Target, a META domain-containing protein from Corynebacterium: MSDTSPDSPTDSPTDFTGTWVDPDGKGYLSFDGDGGITGSDACNGITTTYSVDGTTATVEPFPTTMMACGDGWSQWLLGVSTVELGDGALTVLGRDGEELGTLVPGSEPGDKPE

Starting antibody Fv: VH: EVQLQESGPSLVKPSQTLSLTCSVTGDSITNIFWSWIRKFPGNKLEYMGYILNEILIYYHPSLKSRISITRDTSKNQYYLQLNSVTTEDTATYYCASLSPLVWGAGTTVTVSS VL: DIVLTQSPATLSVTPGDSVSLSCRASQSIDDFLHWYQQKSHESPRLLIKYATELASGIPSRFSGSGSGTDFTLSINSVETEDFGMYFCQQMTLQSVTFGGGTKLEIK

The site comprised a target loop from F62 to G70, the helical residues Q75, W76, L78 and G79, and a neighbouring patch of S81 and residues from G94 to L100. Binder residues are marked HC (heavy chain) or LC (light chain) and numbered sequentially along each chain; unmarked residues belong to the target. All structures and binding effects were computed rather than measured, and may be in error.

## Design 1

HC I55V + LC F32L + LC Q94Y was applied to the starting Fv, which had no reliable pose from which to read contacts. The variant was expected to bind more tightly than the start and became the current lead.

HC V55 now rested against L100, and LC L32 against P63, T64 and T65. In CDR-L3, LC Y94 lay on G79 and R95 and hydrogen-bonded to the G79 backbone. Tyrosine offers both a flat packing face and a hydroxyl, which may suit this patch, although the three changes were not separated.

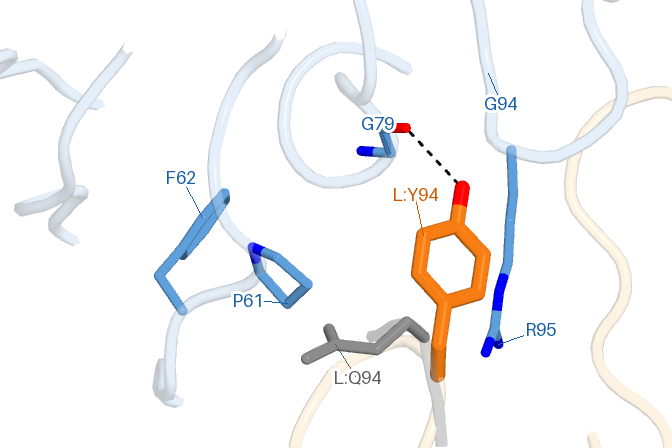
LC Q94Y is shown near G79, G94 and R95, with the old side chain gray, the new one orange and target residues blue. In every panel, a dashed line is a polar contact in that particular model; some don't hold up in repeat predictions, and the text doesn't count them.

## Design 2

The changes were HC L56V + LC T92V + LC L93Y + LC Y94K. In CDR-H2, HC L56 had grazed Q75, W76 and G79; LC T92 had met P63, LC L93 had met L78 and G79, and LC Y94 had engaged G79 and R95. The variant was predicted to rank far below the current lead.

No dependable pose remained. Lysine may have been poorly suited to the neighbourhood of the positively charged R95, but no contacts were available to confirm this.

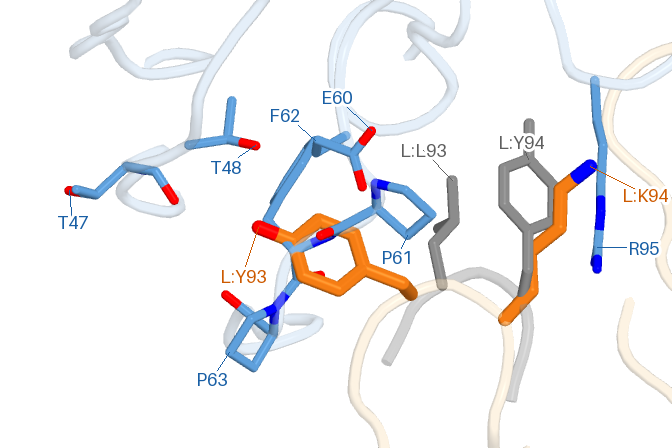
LC L93Y + LC Y94K is laid onto the earlier design's pose, near P61, F62, P63 and R95.

## Design 3

LC L93I altered a CDR-L3 leucine that sat against L78 and G79. Binding was assessed as stronger in the model than that of the current lead, and the change was kept.

Isoleucine touched the same residues, so the contacts did not explain the gain. Its branch lies closer to the backbone and may have improved the fit or steadied the loop.

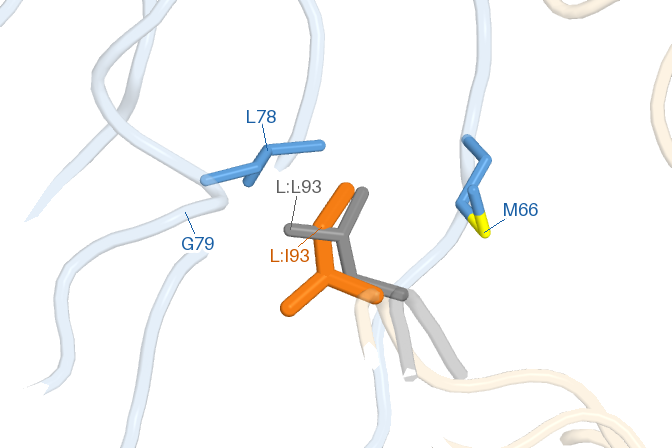
LC L93I is shown with M66, L78 and G79.

## Design 4

This design combined HC I32G + HC Y58H + LC D30S + LC M91A. The first three residues had brushed A68, R95 and P63, respectively, while LC M91 had pressed on M66. The changes left the predicted hold on the target tighter, and all were carried forward.

HC G32 lay just within reach of A68 and Q75, HC H58 still brushed R95, and LC S30 had no consistent contact. LC A91 only skimmed T64 and M66, while HC L98 of CDR-H3 now packed against M66. Smaller side chains may have let the target loop settle between the chains, though no single change could be credited.

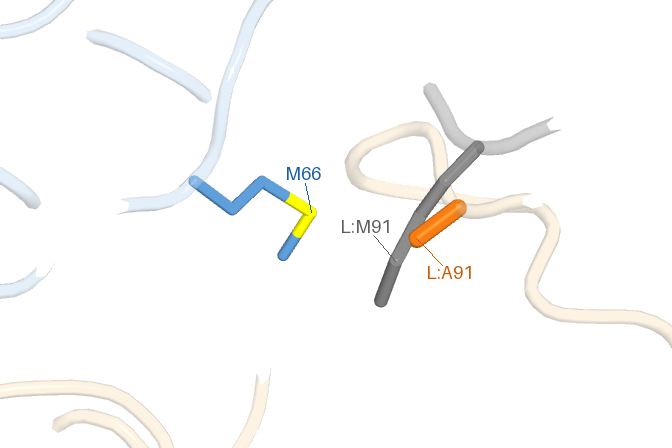
LC M91A is shown beside M66.

## Design 5

HC Y50F + HC L56E + HC L98D + LC Y94F followed. HC Y50 and HC L98 had flanked M66, HC L56 had covered W76, G79 and L100, and LC Y94 had hydrogen-bonded to the G79 and R95 backbones. Predicted affinity decreased, and the current lead was retained.

LC F94 kept its packing but, lacking the hydroxyl, lost the hydrogen bonds. HC E56 retained only W76, HC D98 moved to M67, and HC F50 stayed on M66. The lost bonds and the acidic groups on nonpolar surface probably outweighed new contacts from HC F33 and LC A91.

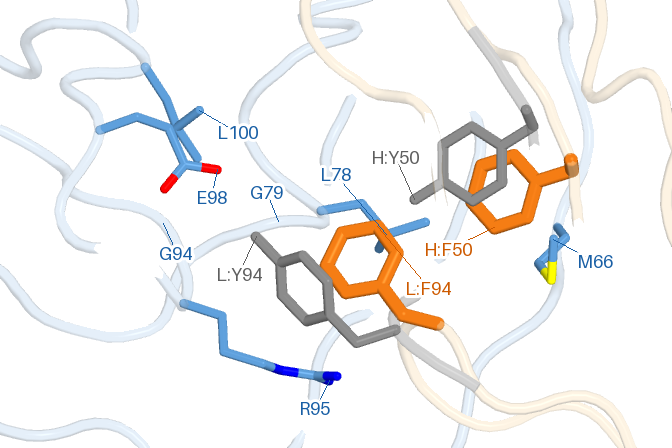
LC Y94F + HC Y50F is shown with M66, L78, G79 and R95.

## Design 6

LC A91K replaced an alanine in light contact with T64 and M66. The variant was expected to bind more weakly than the current lead.

The lysine packed against M66. Placing a charge beside this nonpolar side chain plausibly cost more than the added contact returned.

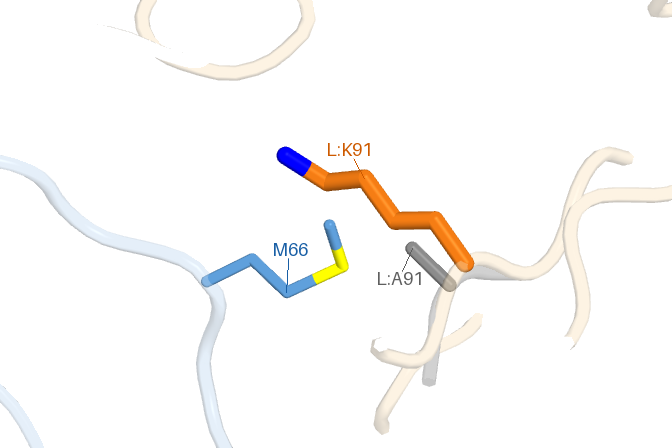
LC A91K is shown beside M66.

## Design 7

The changes were HC G32H + HC L56V + LC Y50V + LC Y94R. HC G32 had bordered A68 and Q75, HC L56 had covered the W76 patch, LC Y50 of CDR-L2 had rested on T65, and LC Y94 had bonded to G79 and R95. With these changes, the binder's computed rank fell far below the current lead.

It could no longer be placed reliably. Shorter packing groups and an arginine near R95 were possible causes.

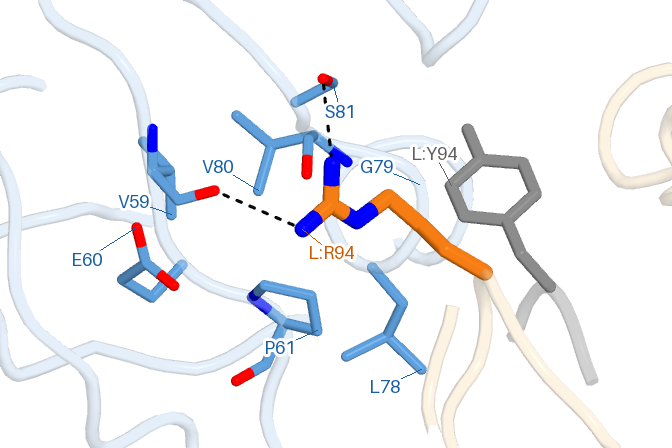
LC Y94R is shown with P61, L78, G79 and V80.

## Design 8

HC L56F + LC T92N + LC Y94Q altered the leucine on W76, G79 and L100, a threonine grazing F62, P63 and M66, and the tyrosine on G79 and R95. Modelled binding was much weaker than that of the current lead.

HC F56 exchanged L100 for L78, and LC N92 remained peripheral. LC Q94 kept packing and a backbone hydrogen bond with R95 but left G79. Losing the G79 bond and the L100 contact may both have mattered.

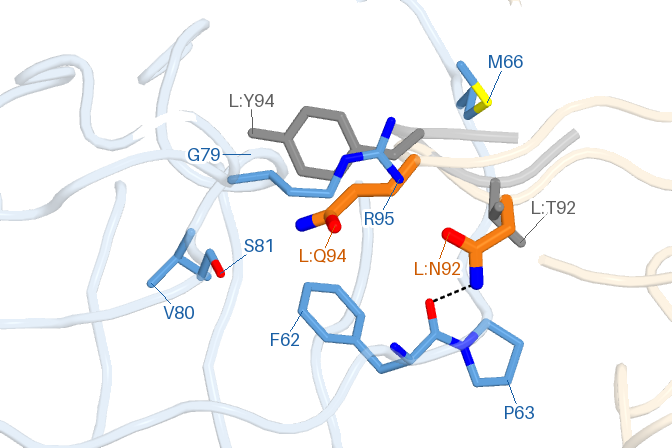
LC Y94Q + LC T92N is shown with F62, P63, M66, G79 and R95.

## Design 9

HC L56P changed only the leucine lying across W76, G79 and L100. It left the predicted hold looser than that of the current lead.

Proline merely brushed E98, and new contacts from HC N31 to W73 and Q75 apparently did not compensate. The loss of hydrophobic packing was the likely cause, perhaps compounded by proline's constraint on the CDR-H2 backbone.

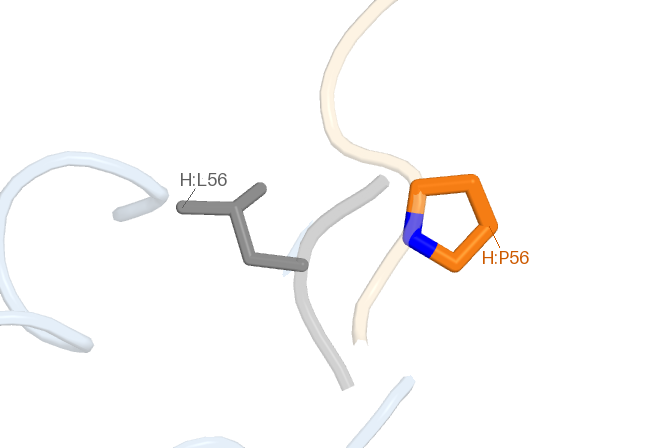
HC L56P is shown with the old binder laid onto the new pose and no target residue close enough to draw.

## Design 10

This design carried HC G32A + HC L52W + LC L32M + LC Y94F. HC G32 had bordered A68 and Q75, HC L52 had lain on Q75 and W76, LC L32 on P63 and T64, and LC Y94 on G79 and R95. Predicted affinity decreased sharply.

No credible pose emerged. Tryptophan may have crowded the helix, and phenylalanine could not supply the tyrosine's hydroxyl.

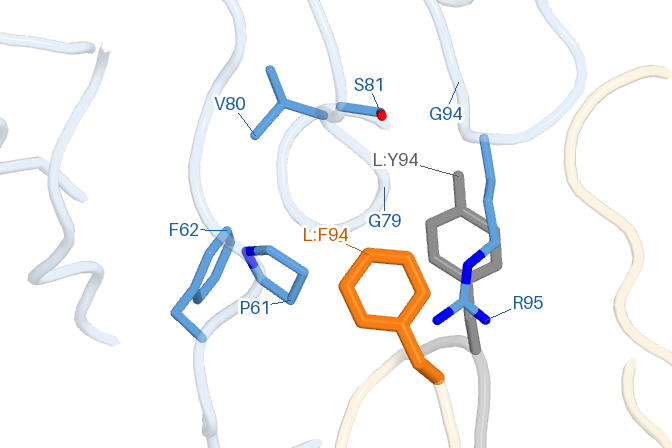
LC Y94F is shown with G79, V80, G94 and R95.

## Design 11

HC N31L + HC G32N + LC A91S altered a CDR-H1 asparagine hydrogen-bonded to the C69 backbone, the glycine near A68 and Q75, and the alanine near T64 and M66. Weaker binding than that of the current lead was expected.

The C69 bond disappeared, and all three new residues made only glancing contacts. The lost bond, extra bulk at HC 32 or a hydroxyl beside M66 could each have contributed.

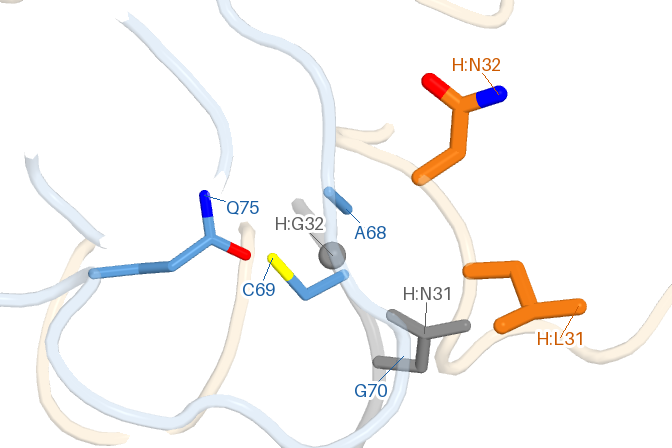
HC N31L + HC G32N is shown with A68, C69, G70 and Q75.

## Design 12

The changes were LC L32F + LC A91L + LC I93T + LC Y94Q. The first two residues had faced the loop around T64, LC I93 had rested on L78, and LC Y94 on G79 and R95. The variant was predicted to rank far below the current lead.

Contacts nevertheless spread: LC F32 reached T65, LC L91 packed against T64 and M66, LC T93 hydrogen-bonded to F62, and LC Q94 to V80 and R95. These gains did not explain the result, although the lost tyrosine contact with G79 may have played a part.

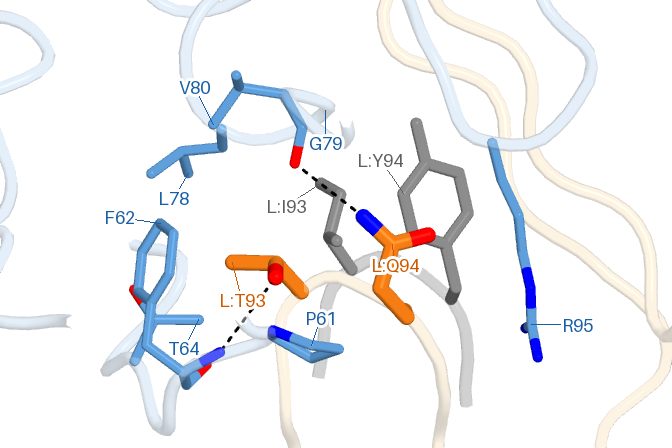
LC Y94Q + LC I93T is shown with F62, T64, L78, V80 and R95.

## Design 13

HC H58Y + LC L32Y + LC T92L + LC Y94V followed. HC H58 had brushed R95, LC L32 and LC T92 had lain by P63, and LC Y94 had bonded to G79 and R95. Computed binding was far weaker than that of the current lead.

The pose became uncertain. Valine lacks tyrosine's reach and hydroxyl, and larger residues near P63 may have added crowding.

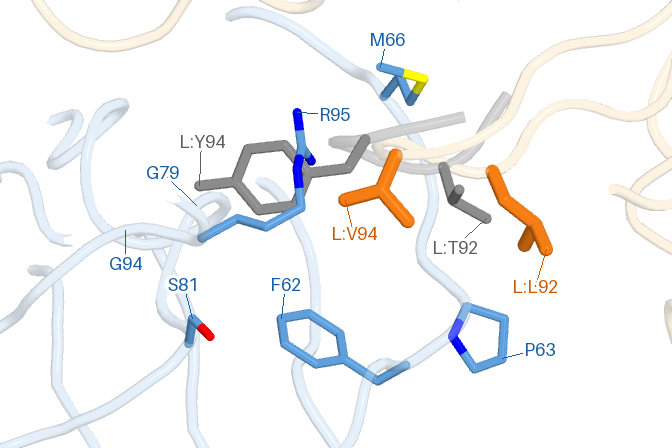
LC Y94V + LC T92L is shown with F62, P63, G79 and R95.

## Design 14

HC N31D replaced the asparagine bonded to the C69 backbone. It left the predicted hold about as it was, and the current lead was retained.

Aspartate lost that bond and only grazed A68, W73 and Q75. The C69 bond therefore seemed dispensable, which pointed to other causes for the decline in design 11.

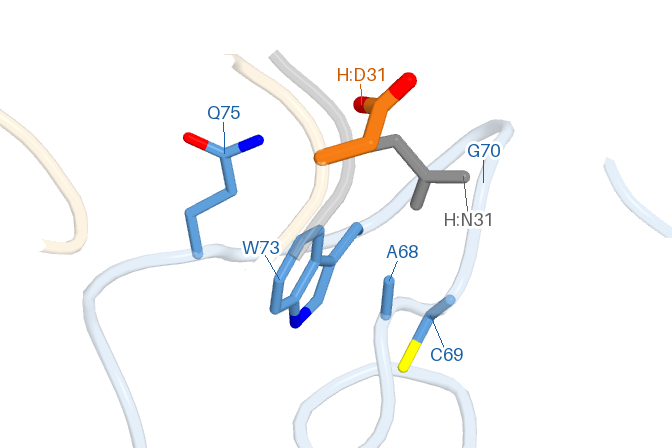
HC N31D is shown with A68, C69, W73 and Q75.

## Design 15

HC G32N + HC L98A + LC A91K + LC I93Y altered the glycine near A68 and Q75, two neighbours of M66, and the isoleucine on L78. Predicted affinity dropped steeply.

The pose shifted. HC A98 still met M66, LC K91 met T65 and M66 and formed a backbone hydrogen bond with T64, and LC Y93 covered L78 and G79. The bulkier CDR-L3 residues may have forced a poorer arrangement, despite new contacts elsewhere.

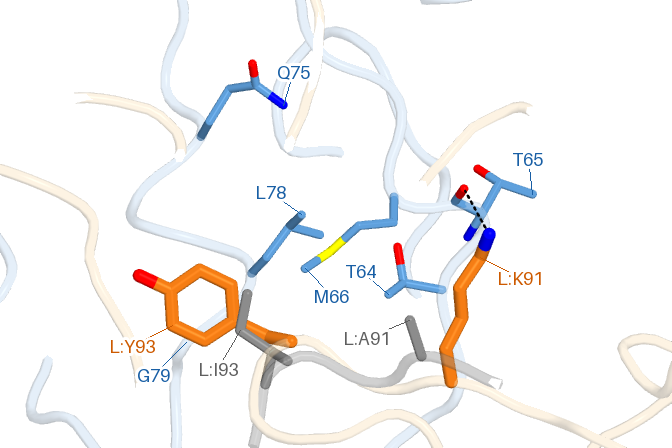
LC I93Y + LC A91K is shown with T64, T65, M66, L78 and G79.

## Design 16

The changes were HC G32N + LC L32F + LC I93Y + LC Y94M, at residues that had faced A68, P63, L78 and G79, respectively. The variant was expected to bind less tightly than the current lead.

LC Y93 turned to P61, F62 and P63, while LC M94 moved to M66 and L78 without the tyrosine's hydrogen bonds. LC F32 reached T65 as LC Y50 lost it. Leaving G79 and R95 probably contributed to the decline.

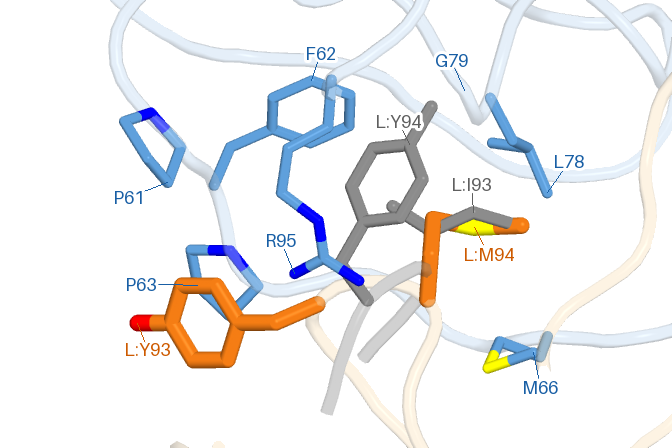
LC Y94M + LC I93Y is shown with F62, P63, M66, L78, G79 and R95.

## Overall result

Design 4 was the best design, with this sequence: VH: EVQLQESGPSLVKPSQTLSLTCSVTGDSITNGFWSWIRKFPGNKLEYMGYILNEVLIHYHPSLKSRISITRDTSKNQYYLQLNSVTTEDTATYYCASLSPLVWGAGTTVTVSS VL: DIVLTQSPATLSVTPGDSVSLSCRASQSISDLLHWYQQKSHESPRLLIKYATELASGIPSRFSGSGSGTDFTLSINSVETEDFGMYFCQQATIYSVTFGGGTKLEIK

It carried HC I32G + HC I55V + HC Y58H + LC D30S + LC F32L + LC M91A + LC L93I + LC Q94Y. It was predicted to bind far better than the start, with moderate confidence in the modelled interface.

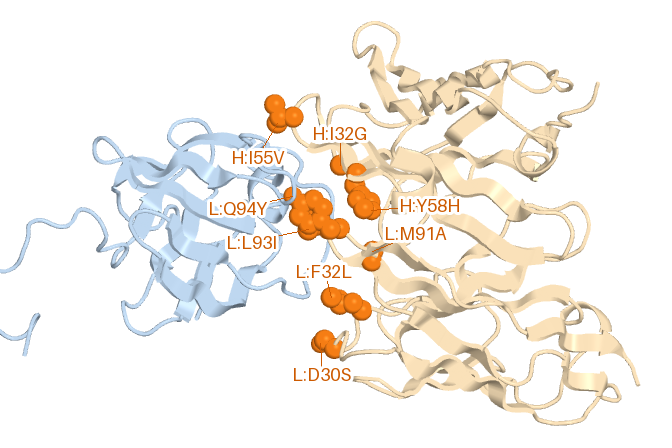
The final complex is shown with the target pale blue, the binder pale orange and side chains that differ from the start as orange spheres.

The predictions favored a largely nonpolar interface centred on M66 and the adjacent helix. HC F33, HC Y50 and HC L98 surrounded M66, with a small alanine preferred nearby at LC 91. Aliphatic side chains at HC 52, HC 56 and LC 93 covered the helix, and single changes supported leucine over proline at HC 56 and isoleucine over leucine at LC 93. LC L32 and LC Y50 held P63 to T65, and the framework residue HC K64 formed a salt bridge with D96. Tyrosine appeared best suited to LC 94, where it combined packing with hydrogen bonds to the G79 and R95 backbones; every design that replaced it fared worse, though always with other changes present.

The predictions argued against lysine at LC 91 and, less directly, against acidic residues at HC 56 and HC 98 or added bulk at HC 32 and LC 93. They favored preserving this compact nonpolar fit and the tyrosine's bonds over simply adding contacts.